# Designing a minibinder for a Bacillus PRC-barrel domain-containing protein

Target sequence: MTETNAIASIHVLADETLGGIKREYVEVDRKAEVGEKIVIVEKADWDDWFGIGEIFTVDRTYHTEDGDVYCDDASSVHNVNGLIHLSEYHVLEPTDIVHIDGPDGTERYELTDRKAEVGEKVMYVNESGESYGIVTEVIAVGAGVVDVVEYEEPSGAVVVGMSHDRYRVLVPVEAEADEPQPADLIDVVSNLAARVGRLHDEIDTLHKDNRTLGEELARLKEQPKNEACAPIDAPLVFVQRKIGDVFDVYQDGKRLRGIKRIHIDAAMGEVTTHDIEFVSGATEEERP

Starting binder: GRYLLFDETLRVQLPDGTEIDVRVIIYYDDDTETISIILIYLNKDGIRVRWTFTYGKDDPNFLN

Modelled complex:
Amino acid sequence: MTETNAIASIHVLADETLGGIKREYVEVDRKAEVGEKIVIVEKADWDDWFGIGEIFTVDRTYHTEDGDVYCDDASSVHNVNGLIHLSEYHVLEPTDIVHIDGPDGTERYELTDRKAEVGEKVMYVNESGESYGIVTEVIAVGAGVVDVVEYEEPSGAVVVGMSHDRYRVLVPVEAEADEPQPADLIDVVSNLAARVGRLHDEIDTLHKDNRTLGEELARLKEQPKNEACAPIDAPLVFVQRKIGDVFDVYQDGKRLRGIKRIHIDAAMGEVTTHDIEFVSGATEEERP
Amino acid sequence: GRYLLFDETLRVQLPDGTEIDVRVIIYYDDDTETISIILIYLNKDGIRVRWTFTYGKDDPNFLN
């Protein structure tokens, strides 16, 4: 029994010719042709702006047998033509396998060139094999056409049917119980990322709450207690607890003692004045 | 530049109850504003399989 060191590298990315549907591409180490997708696997020049893992569409191949390509989107001040060497890229070959989002998550389908049956999913394709990528369902099969669940194309046209040579059947790819399903693995990663984001937000909230509570505790600890405690936080507080009671006076949070008489003159539009008389025997240091 | 965000091996249970190790690598590329998720494991035939999912910043199918 011999294990191989072979690598099967598959990319899932949007196919613009199919309206942006996610498609499986196999990574292959070969010379690219115009119109093919490539992925950068190595950088030969530090001055190039493209990086490992970037994907380009080949715009030109100049008459070189070395396999170098030119991609306009790879151009920069130091590489104005967007030159990419054969050693820097692999080709991404499209497969017939696409990923379609459904109510139960993302599912894999094989695009199949055959006559559809009632109930099957189909996607319209033009003579060149291009599509808006809209999936519909066959409701009836005729001799030359299928009838489909109607939909509106981006052009504004309503599609109600398709000639048998103008669609691909989406055949579900059967999941094997002993193989990982890449969409399920992506769901695991996505759920972990979402959980980390929620935990991060909870930690930030707890830190804010902890700071707020610490500030409130510090404020409460600064208040005088018992007879020294002011009922509110103000520079000067006069407190009569019931009509007819004597006043307690707090200055800067401290209760004044030895009060003989209090007079307050408050009139609207005038400066409020007060006069506090203290009993005899106070020292000069005890007077304001 | 291309920034490594995650590179850990996860133990994943298959539908038949078998557990495998899957290496998960996540890159962010701030030049293209894309996220790449790379999944690497050995399949039942002993072939190392590498999936690369590439998402643009406007792709509705990732993290939402």
């Amino acid at each position: 029994m011999t294990e191989t060191n072979a690598i099967a590298s598959i990319h899932v990315l949007a196919d613009e010719t199919l309206g942006g549907i996610k498609r499986e591409y196999v990574e292959v180490d070969r010379k690219a042709e115009v119109g093919e997708k490539i992925v950068i696997v190595e950088k030969a020049d530090w001055d190039d702006w493209f990086g490992i893992g970037e994907i380009f569409t080949v715009d030109r191949t100049y008459h070189t047998e070395d396999g170098d390509v030119y991609c306009d989107d790879a151009s920069s001040v130091h590489n104005v033509n967007g030159l990419i060497h054969l050693s820097e890229y692999h080709v991404l070959e499209p497969t017939d396998i696409v990923h379609i989002d459904g109510p139960d998550g993302t599912e894999r389908y094989e695009l199949t060139d055959r006559k559809a049956e009632v109930g099957e999913k189909v996607m319209y394709v033009n003579e060149s094999g291009e599509s808006y990528g809209i999936v519909t369902e066959v409701i009836a099969v005729g001799a030359g056409v299928v009838d489909v669940v109607e939909y509106e194309e981006p052009s504004g046209a309503v599609v109600v049917g398709m000639s048998h040579d103008r669609y691909r059947v989406l055949v579900p790819v059967e999941a094997e119980a002993d193989e990982p399903q890449p969409a399920d693995l992506i769901d695991v990663v996505s759920n972990l990322a979402a959980r980390v984001g929620r935990l991060h937000d909870e930690i930030d909230t707890l830190h804010k709450d902890n700071r707020t509570l610490g500030e409130e505790l510090a404020r409460l600890k600064e208040q005088p207690k018992n007879e020294a405690c002011a009922p509110i936080d103000a520079p000067l507080v006069f407190v009569q607890r019931k009509i007819g009671d004597v006043f307690d006076v707090y200055q800067d949070g401290k209760r004044l003692r030895g009060i003989k008489r209090i007079h307050i003159d408050a009139a609207m539009g005038e400066v409020t004045t007060h006069d506090i008389e203290f009993v005899s025997g106070a020292t000069e240091e005890e007077r304001p | 530049g291309r920034y490594l965000l995650f590179d850990e091996t996860l133990r994943v249970q298959l539908p038949d109850g078998t557990e495998i190790d899957v290496r998960v690598i996540i890159y962010y590329d701030d030049d293209t504003e894309t996220i790449s998720i790379i999944l690497i494991y050995l399949n039942k035939d002993g072939i190392r399989v590498r999936w690369t999912f590439t998402y643009g910043k406007d792709d509705p199918n990732f993290l939402n």

All structures and binding effects described here are computed, not measured.

## Round 1

The starting binder is the first reference. Its Phe53, on strand 4, packs against target Val12, His99, Pro182 and Ile186. Is p.Phe53Met predicted to hurt or help binding?

It hurts badly, leaving no reliable pose. Methionine is hydrophobic too, but its flexible chain probably cannot fill this space as the flat ring does.

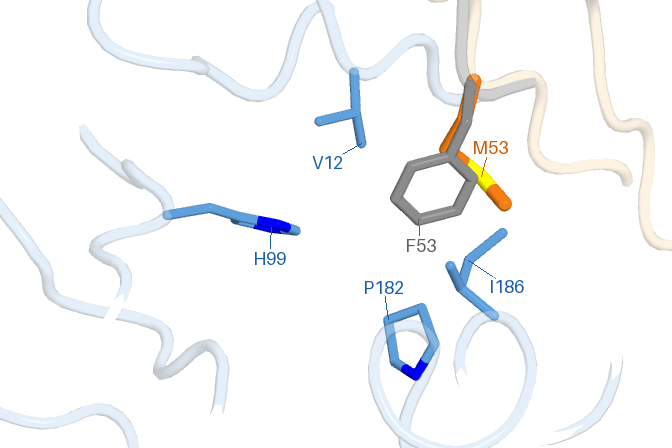
The p.Phe53Met swap beside target Val12, His99, Pro182 and Ile186, with the old side chain gray, the new one orange and target residues blue. Each close-up shows one of several predicted models, with close polar atoms joined by dashes; some don't hold up in repeat predictions, and the text doesn't count them.

## Round 2

Binder Tyr41, on strand 3, rests on target Pro180, while Ile47, on strand 4, grazes target Ala6 and Ala8. Is p.Tyr41Asn/p.Ile47His a stronger predicted binder?

No, it is far weaker, and the model cannot place it with confidence. Both swaps make nonpolar surface more polar, and either could be responsible.

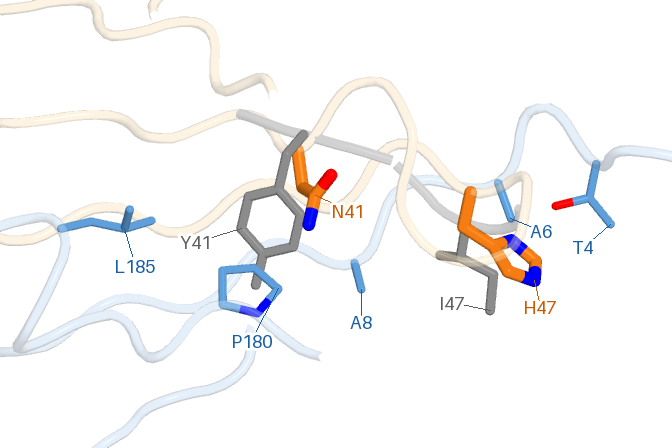
The p.Tyr41Asn/p.Ile47His swaps near target Ala6, Ala8, Pro180 and Leu185.

## Round 3

Trp51, on the binder's strand 4, lies against target Ile10, Val12, Glu24 and Pro182. Does p.Trp51Met weaken or strengthen modelled binding?

It weakens it sharply, and no dependable pose emerges. The broad indole ring spans residues far apart in the target's sequence, which a slender methionine probably cannot do.

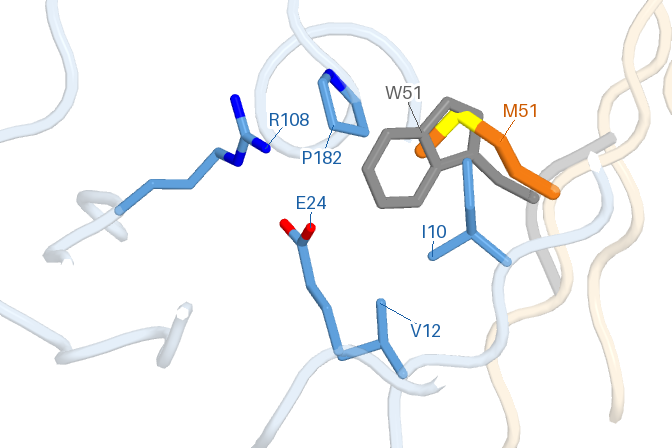
The p.Trp51Met swap among target Ile10, Val12, Glu24 and Pro182.

## Round 4

Binder Gly46, on strand 4, has no lasting contact with the target. Is p.Gly46His likely to gain or lose affinity?

It is predicted to lose affinity. His46 makes no steady contact either. Binder Lys44 gains a backbone hydrogen bond to target Glu179, but binder Arg48 loses its backbone bond to target Ala6. Glycine may permit a local shape that histidine strains.

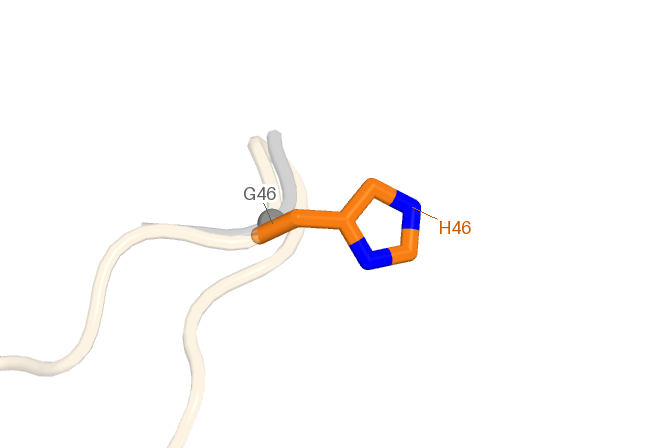
The p.Gly46His swap, with no target residue close enough to draw.

## Round 5

Binder Leu10, on strand 1, has no consistent target contact, while Ile37, on strand 3, meets Ile186 in a target helix. Is p.Leu10Val/p.Ile37Leu predicted to bind more tightly or loosely than the reference?

Much more loosely, with no trustworthy pose. Both swaps look mild, but altered branching could upset the binder's own packing or its fit to the helix. Their effects cannot be separated.

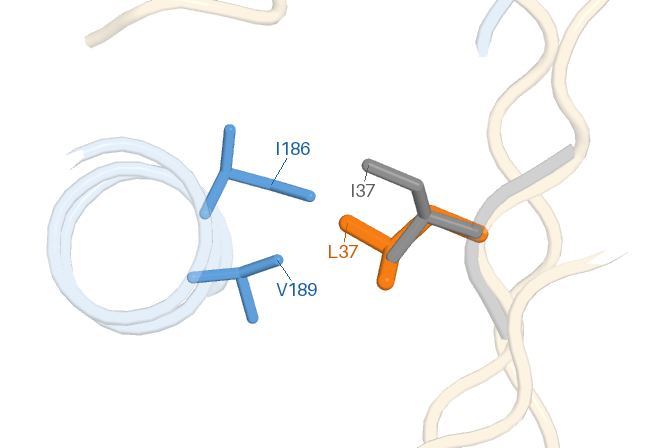
The p.Ile37Leu swap beside target Ile186 and Val189.

## Round 6

Binder Asp29, on strand 2, sits near the like-charged target Glu54, and the binder's loop residue Asn61 hydrogen-bonds to target Asp101. Does p.Asp29His/p.Asn61Trp hurt or help in the model?

It helps, and this variant becomes the reference. His29 packs against target Gly53 and Glu54, while Trp61 touches and hydrogen-bonds to Ser190 on the target helix. Binder Asp31 also gains contact with target Trp49 and Glu54, and binder Thr54 with target Ile55. Reduced repulsion and added aromatic packing are both plausible causes, but neither swap is tested alone.

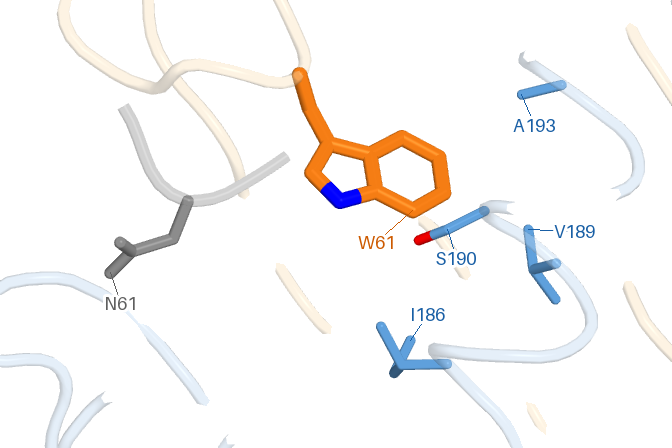
The p.Asn61Trp swap near target Ile186, Val189, Ser190 and Ala193.

## Round 7

On strand 4, binder Ile47 brushes target Ala6 and Ala8. Binder Arg50 pairs its backbone with target Ala8 and Ile10, touches Ile7, packs against and hydrogen-bonds to Ser9, and forms a salt bridge with Glu27. Is p.Ile47Met/p.Arg50Gly expected to bind more strongly?

No, far more weakly. Gly50 keeps only the backbone bonds, Met47 just grazes target Ala8, and some distant contacts disappear. Losing arginine's interactions and making the strand more flexible probably matters, though Met47 may contribute.

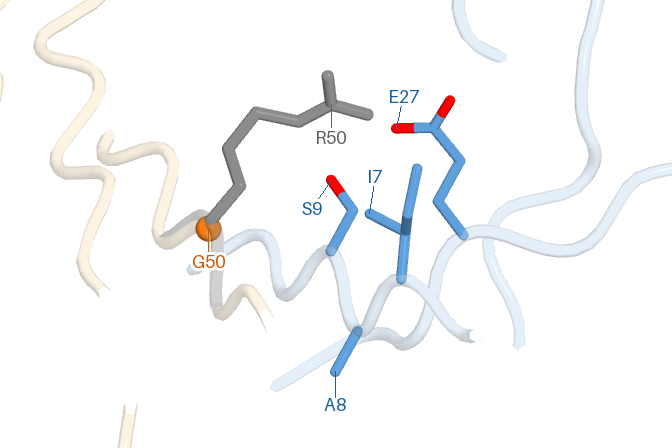
The p.Arg50Gly swap beside target Ile7, Ala8, Ser9 and Glu27.

## Round 8

Lys44, in a binder loop, forms salt bridges with target Glu176 and Asp178 and lies against Asp178 and Glu179. Does p.Lys44Pro weaken or strengthen predicted binding?

It weakens it. Pro44 keeps the packing but cannot form the salt bridges, and binder Trp61 loses its hydrogen bond to target Ser190. This acidic target loop seems to favor a positive partner, although proline's rigidity may also count.

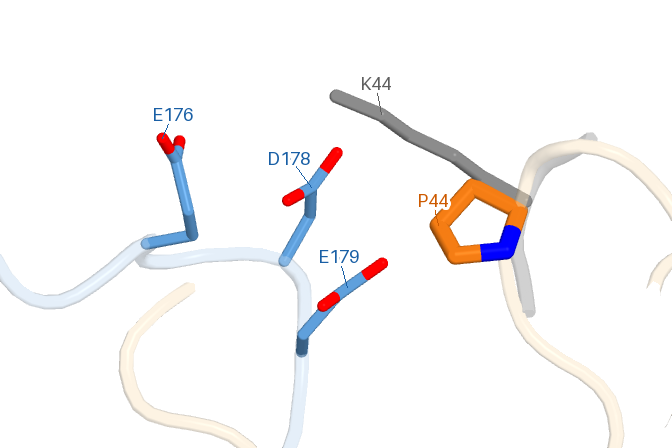
The p.Lys44Pro swap facing target Glu176, Asp178 and Glu179.

## Round 9

Binder Arg48, on strand 4, makes backbone hydrogen bonds with target Ala6 and Ala8. Should p.Arg48Phe be expected to gain or lose affinity?

It is expected to gain affinity, and it becomes the reference. Phe48 keeps both bonds and adds packing against target Asn5. Arginine had no salt bridge to give up here, so a strand-friendly ring probably adds contact at little cost.

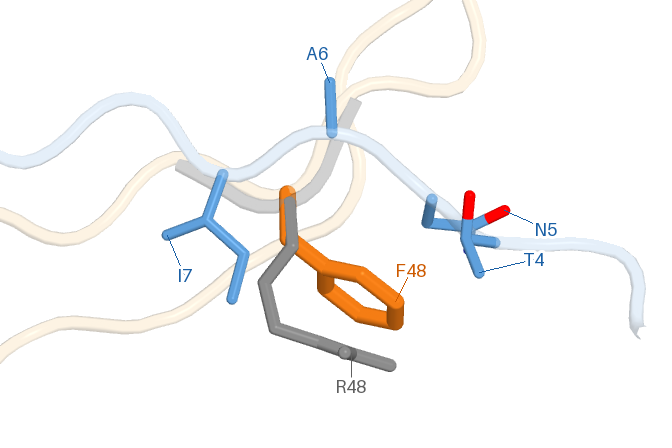
The p.Arg48Phe swap along target Thr4, Asn5, Ala6 and Ile7.

## Round 10

The binder's loop residue Asp31 touches target Trp49 and the like-charged Glu54, while binder Phe53 sits among target Val12, His99, Pro182 and Ile186. Is p.Asp31Glu/p.Phe53Ser a tighter or looser binder in the model?

Looser. Glu31 keeps the Trp49 contact and the repulsion but no longer packs against Glu54, and Ser53 scarcely reaches target Val12 and Ile186. Removing the ring is the likelier cause, given round 1, though the contacts do not explain why this loss is milder.

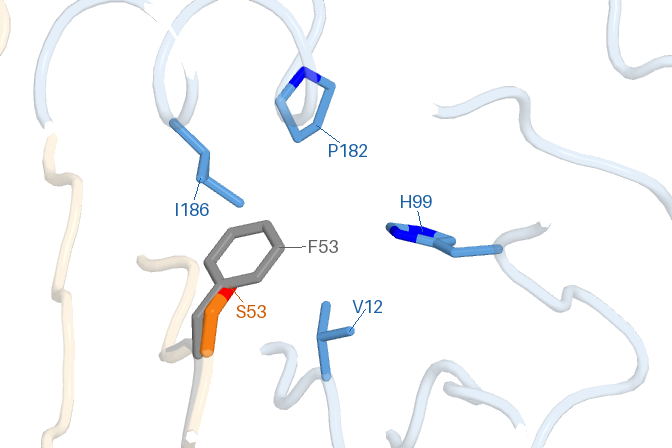
The p.Phe53Ser swap amid target Val12, His99, Pro182 and Ile186.

## Round 11

Thr32, in a binder loop, leans on target Glu54, and binder Tyr55, on strand 4, lightly touches target Lys22 and Ile186. Is p.Thr32Ser/p.Tyr55Thr predicted to hurt or help?

It hurts greatly. Ser32 has no steady contact and Thr55 only skims target Lys22. Binder His29 also loses target Glu54, and binder Asp16 its backbone bond to target Ala177. The direct losses seem too small to explain this, so Tyr55 may support the binder's fold.

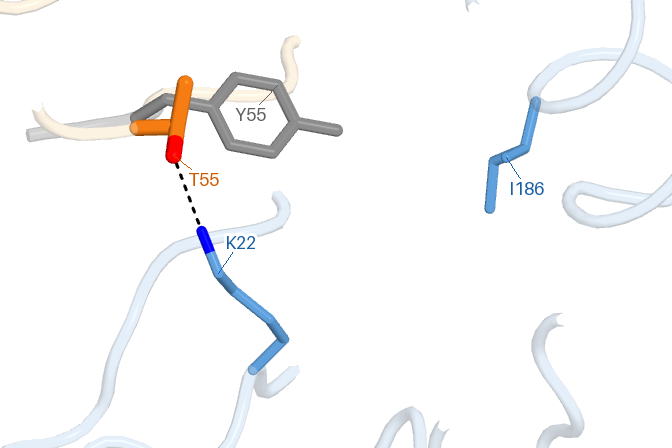
The p.Tyr55Thr swap near target Lys22 and Ile186.

## Round 12

In the binder's loops, Asp16 makes a backbone bond to target Ala177 and packs against Ala177 and Asp178, while Asp59 forms a salt bridge with target Lys22. Is p.Asp16Val/p.Asp59Tyr a stronger predicted binder?

No, it binds about as well, and the reference stays. Val16 preserves the old contacts, while Tyr59 makes no lasting ones. Binder Thr54 loses its bond to target Lys22, but binder Asp58 takes over the salt bridge and binder Phe62 reaches target Ala193, perhaps compensating.

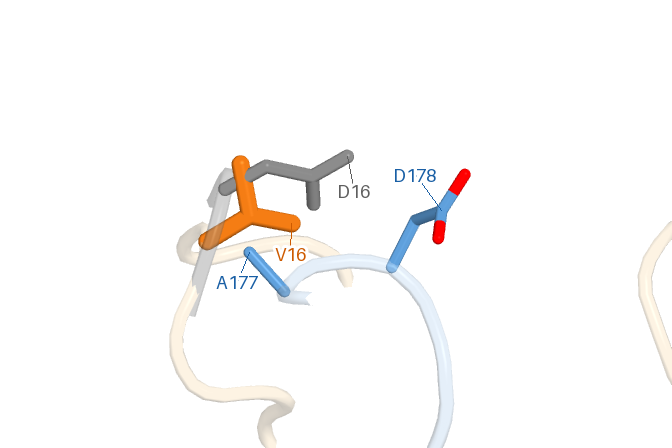
The p.Asp16Val swap beside target Ala177 and Asp178.

## Round 13

Binder Tyr41 now packs against both target Pro180 and Leu185. Does p.Tyr41Leu weaken or strengthen computed binding?

It weakens it greatly. Leu41 touches the same two residues, but binder Val12 shifts from target Leu185 to Val188, binder Pro15 meets target Asp184, and binder Leu14 loses target Asp178 and Glu179. Tyrosine may hold this region in register, which would also fit round 2.

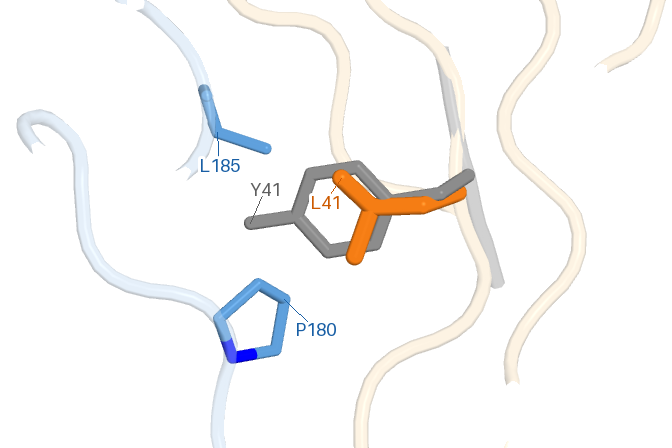
The p.Tyr41Leu swap against target Pro180 and Leu185.

## Round 14

Binder Phe53 contacts target Val12, His99, Pro182 and Ile186. Its neighbor Thr54 pairs with the backbone of target Val12, makes a backbone hydrogen bond to Lys22 and touches Ile55. Is p.Phe53Val/p.Thr54Asp likely to gain or lose affinity?

It is predicted to lose a great deal, and its pose is uncertain. Valine probably underfills the ring's space, and aspartate suits strands poorly, so both swaps may contribute.

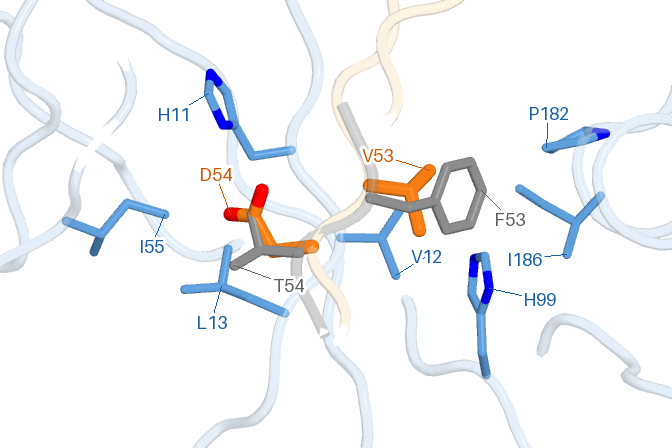
The p.Phe53Val/p.Thr54Asp swaps near target Val12, Ile55, His99, Pro182 and Ile186.

## Round 15

Binder Ile47 rests on target Ala6, while binder Phe48 touches target Asn5 and pairs with the backbone of Ala6 and Ala8. Is p.Ile47Leu/p.Phe48Arg modelled as tighter or looser than the reference?

Far looser, and in a different pose. Leu47 meets target Tyr124, Val159 and Met162, while Arg48 pairs with target Val160 and Gly161 and forms a salt bridge with Asp147. Earlier designs held the original site with Arg48, so Leu47 or the combination may drive the move.

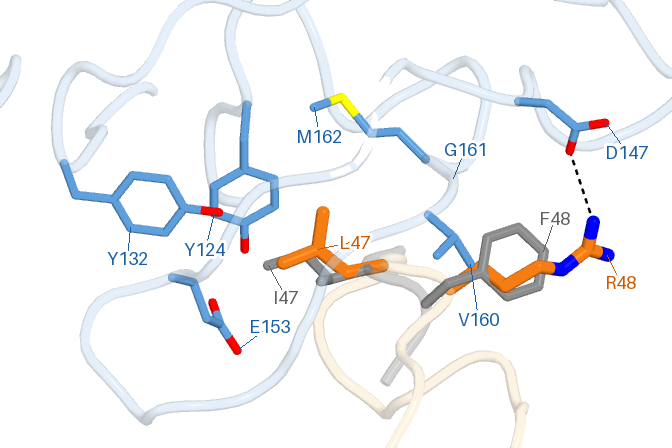
The p.Ile47Leu/p.Phe48Arg swaps near target Tyr124, Asp147, Val160, Gly161 and Met162.

## Round 16

Binder Trp51 still covers target Ile10, Val12, Glu24 and Pro182. Does p.Trp51Val hurt or help predicted binding?

It hurts. Val51 reaches only target Ile10, suggesting again that this site needs a broad side chain. Valine's preference for strands might explain a milder loss than with methionine, but the reference has changed since that round.

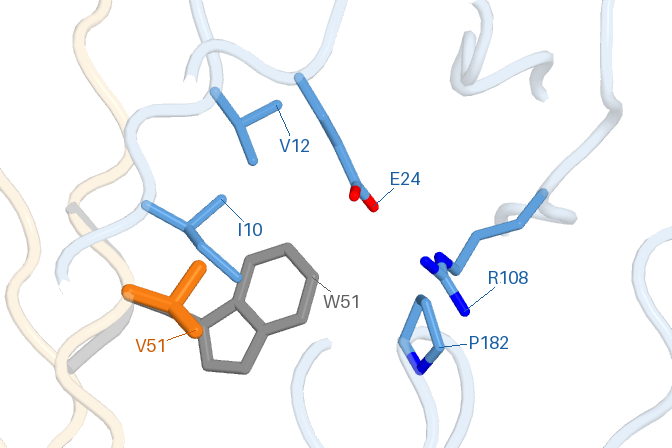
The p.Trp51Val swap among target Ile10, Val12, Glu24 and Pro182.

## Round 17

Binder Leu14, on strand 1, lies along target Asp178, Glu179 and Pro180, and binder Ile37 touches target Ile186. Is p.Leu14Phe/p.Ile37Glu expected to be a stronger binder?

No, it is much weaker, with no convincing pose. Glutamate would put a charge against a hydrophobic helix face, and phenylalanine may crowd the target loop. Either could account for the loss.

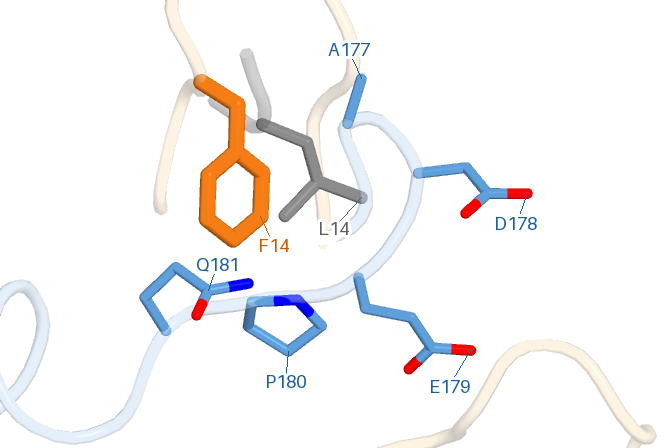
The p.Leu14Phe swap along target Asp178, Glu179 and Pro180.

## What does this target want from a binder?

The best design is the round 9 reference, carrying p.Asp29His/p.Arg48Phe/p.Asn61Trp. It is predicted to bind far better than the start, with a confidently modelled interface.

Final binder: GRYLLFDETLRVQLPDGTEIDVRVIIYYHDDTETISIILIYLNKDGIFVRWTFTYGKDDPWFLN

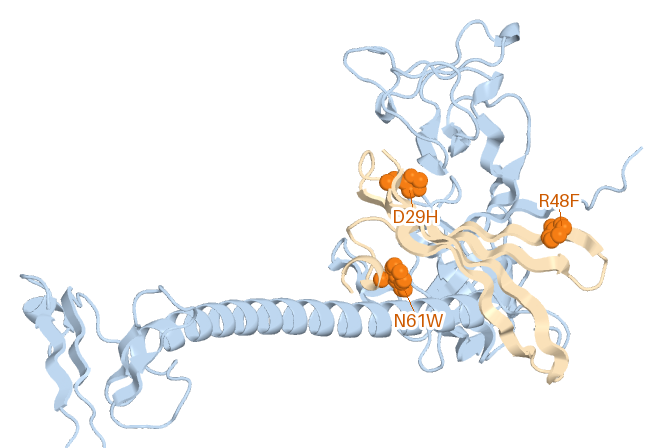
The whole final complex, with the target pale blue, the binder pale orange and side chains that differ from the start as orange spheres.

The predictions favor a binder strand that pairs, through positions 48, 50, 52 and 54, with the target backbone from Ala6 to Val12. They favor aromatic rings at binder Trp51 and Phe53, around target Val12 and Pro182, at Tyr41, against target Pro180 and Leu185, and at Phe48, beside target Asn5. Binder Val12, Val22, Val24, Ile37 and Leu39 supply a nonpolar face for the target helix, though none is tested alone.

Positive charge appears useful at binder Lys44, by the target's acidic loop, and probably at Arg50, by target Glu27. Binder His29 and Trp61 are favored as a pair, replacing an acid near target Glu54 and adding a ring at target Ser190. Binder positions 16 and 59 tolerate the one joint change tried.

The predictions argue against replacing the interface rings with smaller or more flexible side chains, removing the salt bridges at binder positions 44 and 50, or putting histidine in place of binder Gly46. Less certainly, they discourage charge against the hydrophobic helix face and changes at binder Ile37, Ile47 and Tyr55, which are altered only alongside other swaps.